The target is an antibiotic biosynthesis monooxygenase family protein from Cellvibrionaceae.

Target sequence: MIHVLIERELADGMVSTYEQLLKGALRRSFVVSGFIAGEAYSDIDNPHKRILWCKWRSLEDWQRWFHSEERDSLLRQMRPMLIGNEKITVLEH

Starting nanobody: QVQLVESGGGSVQAGGSLRLSCAASGNTDRLYRMGWFRQGPGKEREGVASIEISSGTTYYTDSVKGRFTISQDNAKNTIYLQMNSLKPEDTAMYFCAGTRNYVNNYLSKIFFKYWGRGTQVTVSS

Modelled complex:
Amino acid sequence: MIHVLIERELADGMVSTYEQLLKGALRRSFVVSGFIAGEAYSDIDNPHKRILWCKWRSLEDWQRWFHSEERDSLLRQMRPMLIGNEKITVLEH
Amino acid sequence: QVQLVESGGGSVQAGGSLRLSCAASGNTDRLYRMGWFRQGPGKEREGVASIEISSGTTYYTDSVKGRFTISQDNAKNTIYLQMNSLKPEDTAMYFCAGTRNYVNNYLSKIFFKYWGRGTQVTVSS
Repeated sequence: MIHVLIERELADGMVSTYEQLLKGALRRSFVVSGFIAGEAYSDIDNPHKRILWCKWRSLEDWQRWFHSEERDSLLRQMRPMLIGNEKITVLEH
Repeated sequence: QVQLVESGGGSVQAGGSLRLSCAASGNTDRLYRMGWFRQGPGKEREGVASIEISSGTTYYTDSVKGRFTISQDNAKNTIYLQMNSLKPEDTAMYFCAGTRNYVNNYLSKIFFKYWGRGTQVTVSS
């Protein structure tokens, strides 16, 4: 079992668009093998900083999705909404 | 689909130099980052150096800083690793790797999707 923290910074004016895209992606994630749960957070002091916390059954399941064409397509849509790159932290017990 | 092919490995004496090449082919237009990883005998594969294709920004693991230089020729879809002042500890299979993912983890193998078969580098004392 692993946890994945994904940090993103949103470009000005992109909050609503990002939230709609992410909501759809999280809803679709329940059919992705190995996905268990996901929750999205905003930084209280910087509301353009977003954190997605995900739980996956295994590193292999997460890597399969991370490298998938589905994720690649999602991130291409998301890229114009972001400042800089995602910061991803993968945690195991 | 991306295919990566390494070349330039071989045997050298300590203090010597080698230059590795990695040619990328296939759907390379969206490669974001390419890099070099190495695996010594009985060790885990570790990141050595990577380069962000669009900006040319480079990253190095501490043990190779000042000795190794990663570079690119985008017209040829090729990256290079110039390895100077080689030490026996640098002996490893060297792998080229690539990713389309926009992440700040520059040398972690778990974020790289495409891998070459590797080229052997052997540094004798």

All structures and binding changes here are computed predictions, unconfirmed by experiment.

Candidate 1 combines Tyr102Arg, Phe111Ile and Phe112Arg in the nanobody's CDR3 loop. Tyr102 rests on target Arg79 and pairs backbones with target Glu86, Phe111 sits against target Trp62, Phe66 and Ile88, and Phe112 grazes target His67. Modeling suggests that the swaps greatly loosen binding. No reliable pose emerges, perhaps because aromatic packing is lost, and the starting design remains the current lead.

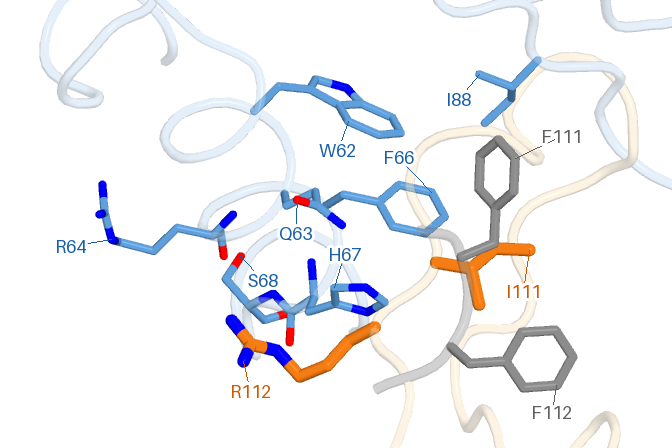
Phe111Ile and Phe112Arg are overlaid on the lead's pose near target Trp62, Phe66 and His67, with old side chains gray, new ones orange and target residues blue. Dashes in these pictures mark polar contacts in a single prediction; the description keeps to bonds found in a majority of the models.

Candidate 2 makes Tyr102Asn, Ile110Gly and Phe111Asn. Besides two of the same rings, it replaces an isoleucine that touches target Val90 and hydrogen-bonds through its backbone to target Gln63 and His67. Predicted affinity falls sharply. The binder cannot be placed with confidence, plausibly because asparagine and glycine offer little hydrophobic surface.

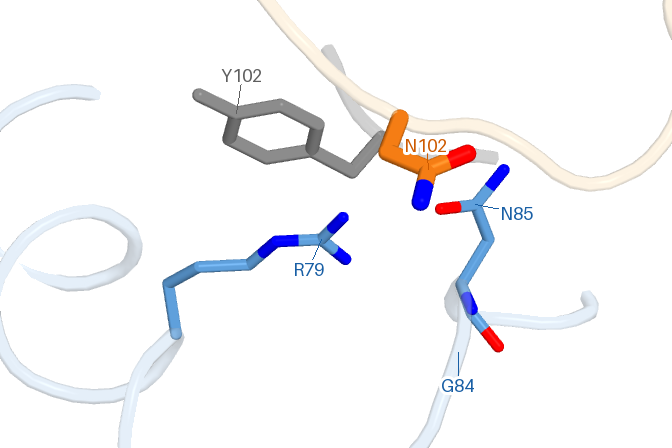
Tyr102Asn is overlaid on the lead's pose near target Arg79 and Asn85.

Candidate 3 joins Asn101Tyr, at a residue lying against target Phe66, to Tyr102Pro and Phe111Leu. Once these swaps are made, the modeled interaction is severely undermined. There is no dependable pose, and no single swap can be blamed.

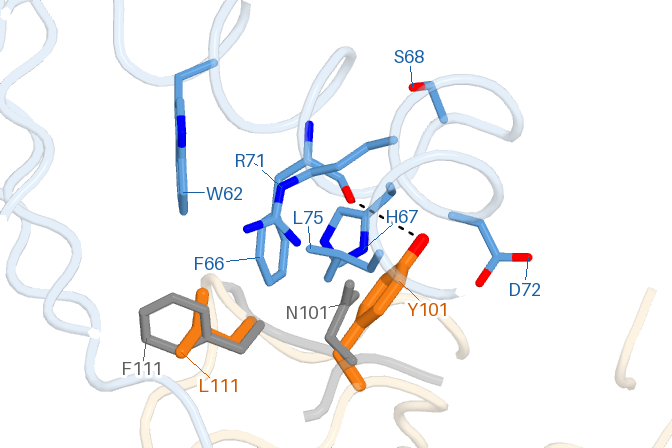
Asn101Tyr and Phe111Leu appear with target Trp62, Phe66 and Arg71.

Candidate 4 carries Arg30Tyr and Arg33Gly in CDR1 and Asn104His in CDR3. Arg30 forms a salt bridge with target Asp72 but lies near the target's like-charged Arg76. Arg33 brushes target Asn85, while Asn104 hydrogen-bonds to it and pairs backbones with target Glu86. With these swaps, predicted association improves, and this becomes the current lead.

Tyr30 lies against target Arg76, and Gly33 makes no lasting contact. His104 keeps the backbone pairing, packs against target Lys87 and Ile88, and bonds to the latter's backbone. Binder Glu52 and Val103 gain bonds to target Asn85 as Tyr32 loses one, and binder Arg100 loses a salt bridge to target Glu69. Reduced repulsion and fuller contact with the target strand may both contribute.

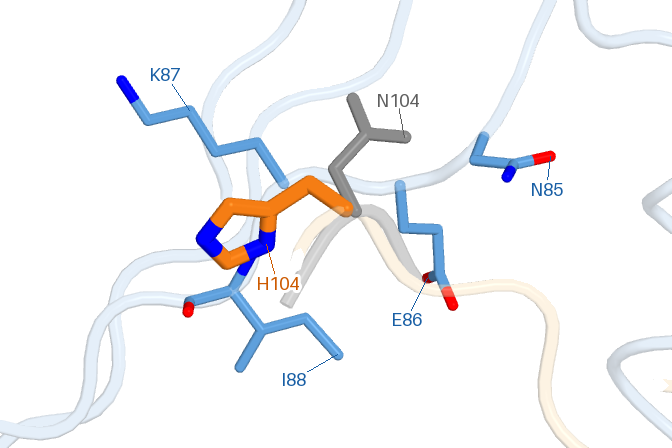
Asn104His appears with target Asn85, Glu86, Lys87 and Ile88.

Candidate 5 makes Tyr30Arg, Asn101Tyr and Lys113Ala. In the lead, Tyr30 touches target Arg76, Asn101 contacts target Phe66 and Arg71, and CDR3's Lys113 leans on target His67 and bonds to its backbone. Computed affinity declines from the current lead. Arg30 recovers both its salt bridge and its like-charged neighbor, Tyr101 spreads over target Phe66, His67 and Asp72, and Ala113 keeps the packing without the bond. Repulsion and the lost bond may outweigh the added contacts.

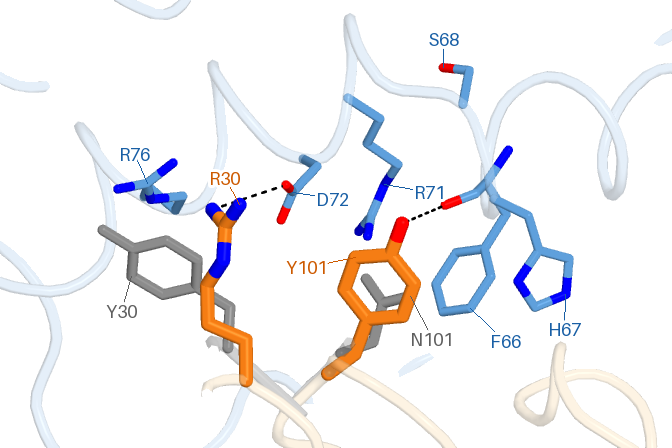
Asn101Tyr and Tyr30Arg appear with target Phe66, His67, Asp72 and Arg76.

Candidate 6 tries Arg100Lys, Asn101Met and Phe112Leu, at residues that respectively contact the target's Asp72, its Phe66 and Arg71, and its His67. The model suggests much looser binding than the lead's. No trustworthy pose is found, so contacts cannot explain the loss.

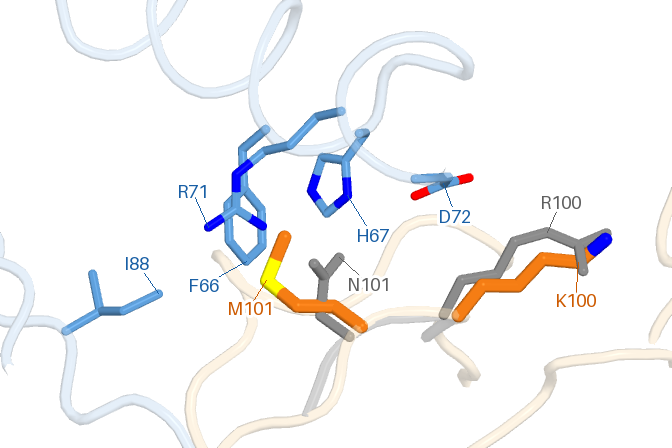
Asn101Met and Arg100Lys are overlaid on the lead's pose near target Phe66, Arg71 and Asp72.

Candidate 7 introduces His104Glu beside target Lys87, Phe111Asn at the target's Trp62, Phe66 and Ile88 patch, and Phe112Gln where the backbone bonds to target His67. Predicted affinity weakens greatly, and the pose is uncertain. A polar amide facing a hydrophobic patch is one likely cause.

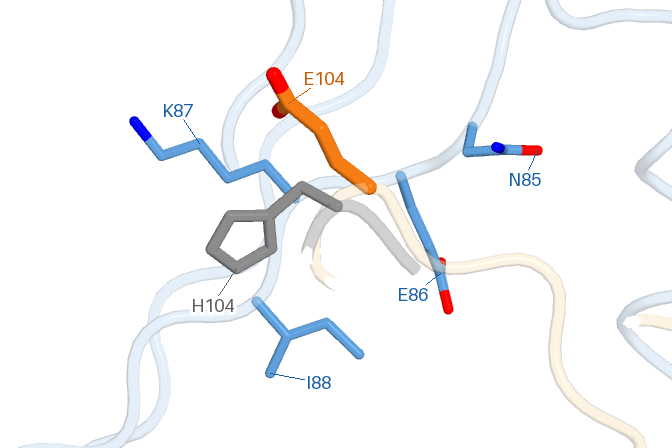
His104Glu appears with target Glu86, Lys87 and Ile88.

Candidate 8 makes Tyr30Ser and Tyr32Arg in CDR1, where Tyr30 packs against target Arg76 and Tyr32 only skims it. Once both are made, the computed interaction is greatly strengthened, and this becomes the current lead.

Neither new residue touches the target steadily. However, binder Arg100 now forms salt bridges with target Glu69 and Asp72, and Asn101 bonds to the backbone of target Phe66, although binder Ile110 and Phe112 lose backbone bonds to target His67. The benefit may be indirect, with CDR3 settling better against the acidic helix.

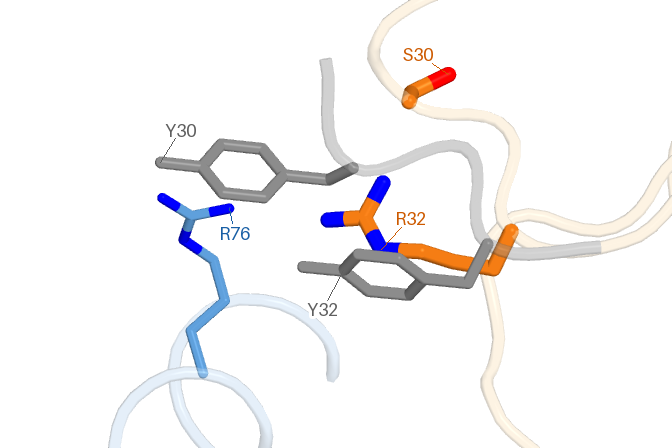
Tyr30Ser and Tyr32Arg appear with target Arg76.

Candidate 9 makes only Glu52Asp, at a CDR2 residue that hydrogen-bonds to target Asn85. With this swap, modeled association deteriorates sharply. Asp52 retains the bond, so the contacts do not explain the result, although glutamate's longer reach may matter.

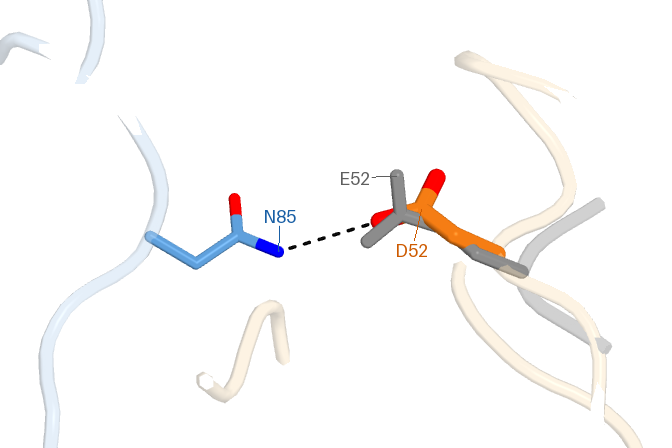
Glu52Asp appears with target Asn85.

Candidate 10 pairs Tyr102Leu with Ile110Pro. Tyr102 rests on target Arg79, while Ile110 touches target Val90 and makes a backbone bond to target Gln63. The prediction is a steep decline from the current lead, with no credible pose. Proline constrains the backbone and lacks an amide hydrogen, which could disturb this contact, but losing the ring may also count.

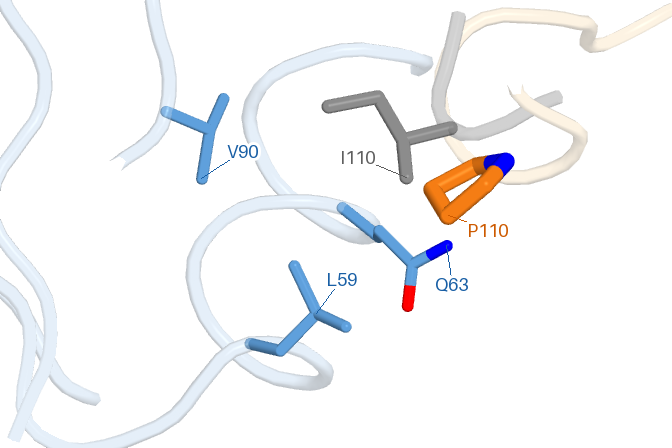
Ile110Pro appears with target Leu59, Gln63 and Val90.

Candidate 11 combines Arg32Tyr, His104Asn and Lys113Ala. Arg32 has no steady partner, His104 contacts target Glu86 and Lys87, and Lys113 leans on target His67. The modeled complex suggests far looser binding. Tyr32 bonds to target Arg76 and the packing at the other two sites persists, but Asn104 loses the backbone pairing. Asparagine made that pairing in the starting design, so its loss probably depends on context.

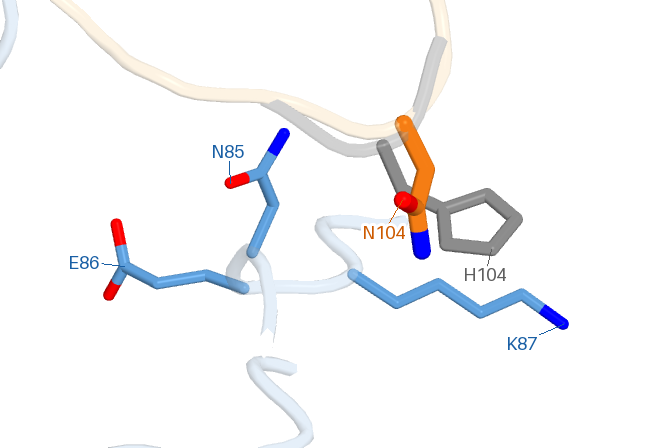
His104Asn appears with target Asn85, Glu86 and Lys87.

Candidate 12, Phe111Tyr, adds a hydroxyl to the ring facing target Trp62, Phe66 and Ile88. The swap weakens predicted affinity. Tyr111 keeps the packing and adds a bond to the backbone of target Ile88, which may not repay the cost of removing the hydroxyl from water.

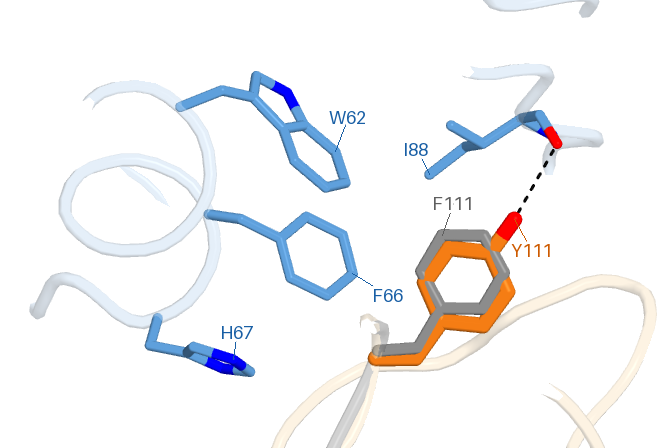
Phe111Tyr appears with target Trp62, Phe66 and Ile88.

Candidate 13, Ile110Tyr, changes the side chain touching target Val90. Once it is made, the predicted interaction is badly undermined. Tyr110 packs against target Leu59 instead, while binder Asn101 and Val103 each lose a contact with target Phe66. The larger ring probably displaces the loop.

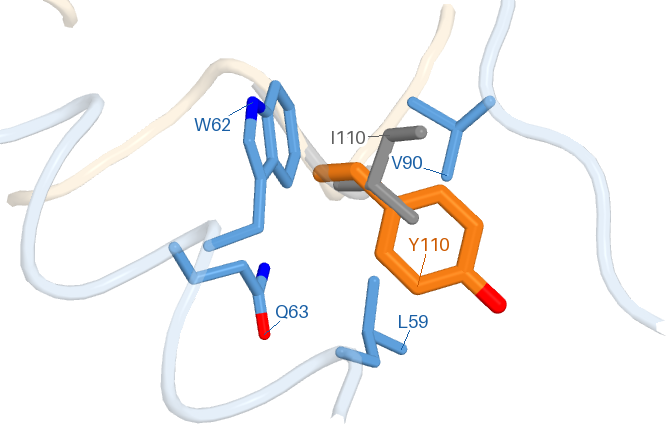
Ile110Tyr appears with target Leu59, Gln63 and Val90.

Candidate 14, Asn101Pro, replaces a residue that packs against target Phe66 and hydrogen-bonds to its backbone and to target His67. With proline, computed association improves, and this becomes the current lead. Pro101 gives up those bonds but lies against both rings. Binder Arg32 also gains a salt bridge with target Asp72, and Tyr102 reaches target Asn85. Proline's nonpolar ring plausibly suits this aromatic surface and steadies the loop.

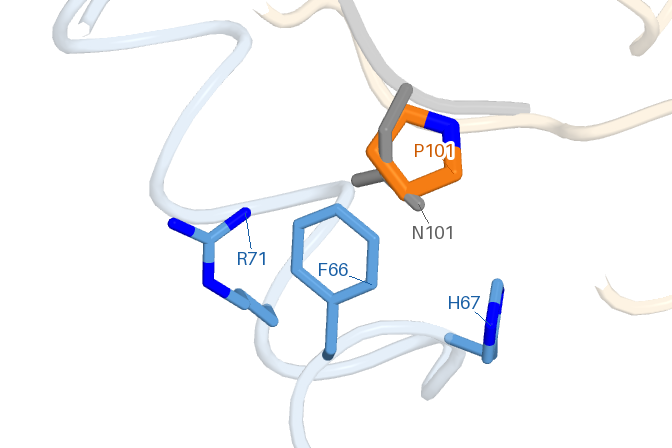
Asn101Pro appears with target Phe66, His67 and Arg71.

Candidate 15, Tyr102Phe, removes the hydroxyl from the ring on target Arg79 and Asn85. Predicted affinity shows no real departure from the current lead, which is retained. Phe102 makes the same contacts, suggesting that the hydroxyl is dispensable.

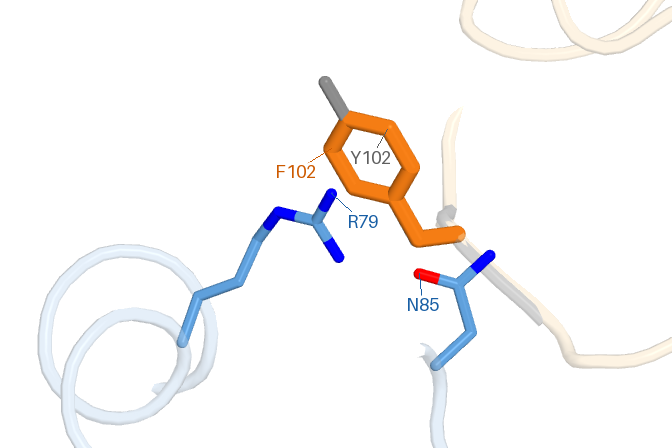
Tyr102Phe appears with target Arg79 and Asn85.

Candidate 16 makes Phe111Val at the target's hydrophobic patch and Lys113Arg beside target His67. The model suggests that the pair greatly loosens binding. Arg113 preserves its contact, but Val111 reaches only target Phe66, leaving Trp62 and Ile88. Valine's small size is the likelier cause, though it is not tested alone.

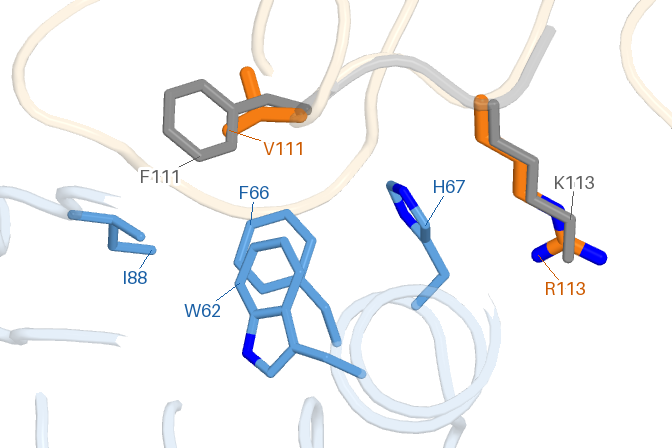
Phe111Val and Lys113Arg appear with target Trp62, Phe66, His67 and Ile88.

Candidate 17 combines Arg100Tyr, His104Ile and Lys113Thr. Arg100 bridges target Glu69 and Asp72, His104 lies along target Glu86 and Lys87, and Lys113 touches target His67. Expected affinity drops steeply, and no reliable pose results. Losing the positive charge opposite two carboxylates probably contributes.

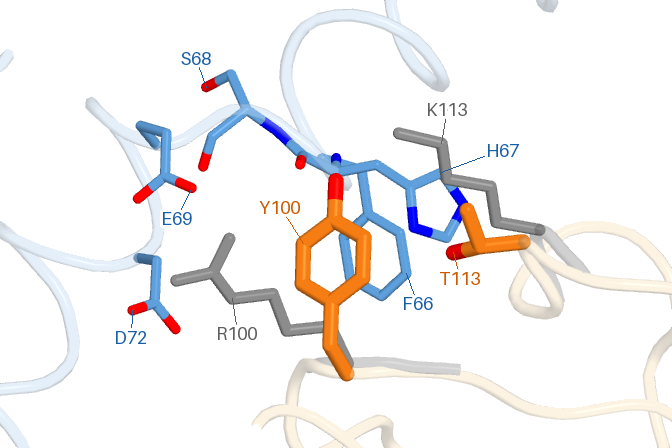
Arg100Tyr and Lys113Thr are overlaid on the lead's pose near target His67, Glu69 and Asp72.

The best design is candidate 14, which carries Arg30Ser, Tyr32Arg, Arg33Gly, Asn101Pro and Asn104His relative to the start. Its interface is modeled with confidence, and its predicted binding is far better than the starting nanobody's.

Final sequence: QVQLVESGGGSVQAGGSLRLSCAASGNTDSLRGMGWFRQGPGKEREGVASIEISSGTTYYTDSVKGRFTISQDNAKNTIYLQMNSLKPEDTAMYFCAGTRPYVHNYLSKIFFKYWGRGTQVTVSS

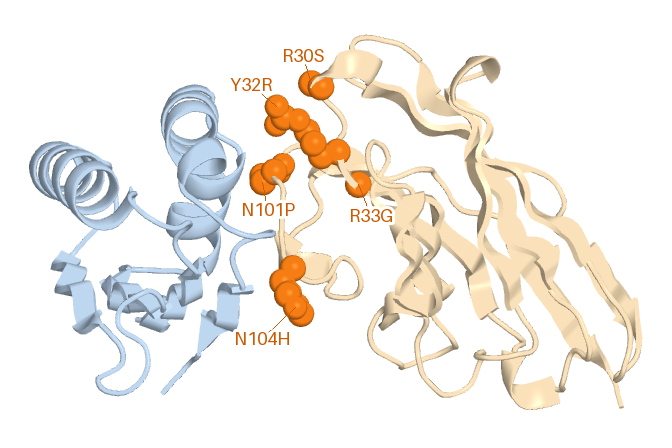
The final complex shows the target in pale blue, the binder in pale orange and side chains that differ from the start as orange spheres.

Against this target, the predictions favor an interface carried mainly by CDR3. Its hydrophobic center uses phenylalanine at binder position 111 against target Trp62, Phe66 and Ile88, isoleucine at 110 against target Val90, and Pro101 and Val103 against target Phe66. Around it, they favor arginine at 100 facing target Glu69 and Asp72, assisted by binder Arg32, along with histidine at 104 beside the target strand and glutamate at 52 for target Asn85. Either tyrosine or phenylalanine serves at 102. Support for binder Ser30, Arg32, Gly33, Arg100 and His104 rests on combined swaps and is less certain.

The predictions disfavor a hydroxyl on binder Phe111, a bulky ring at 110 and a shorter acid at 52. They probably also disfavor smaller side chains at 111 and a positive charge at 30, near target Arg76. Here, well-fitted nonpolar packing appears to count for more than extra hydrogen bonds.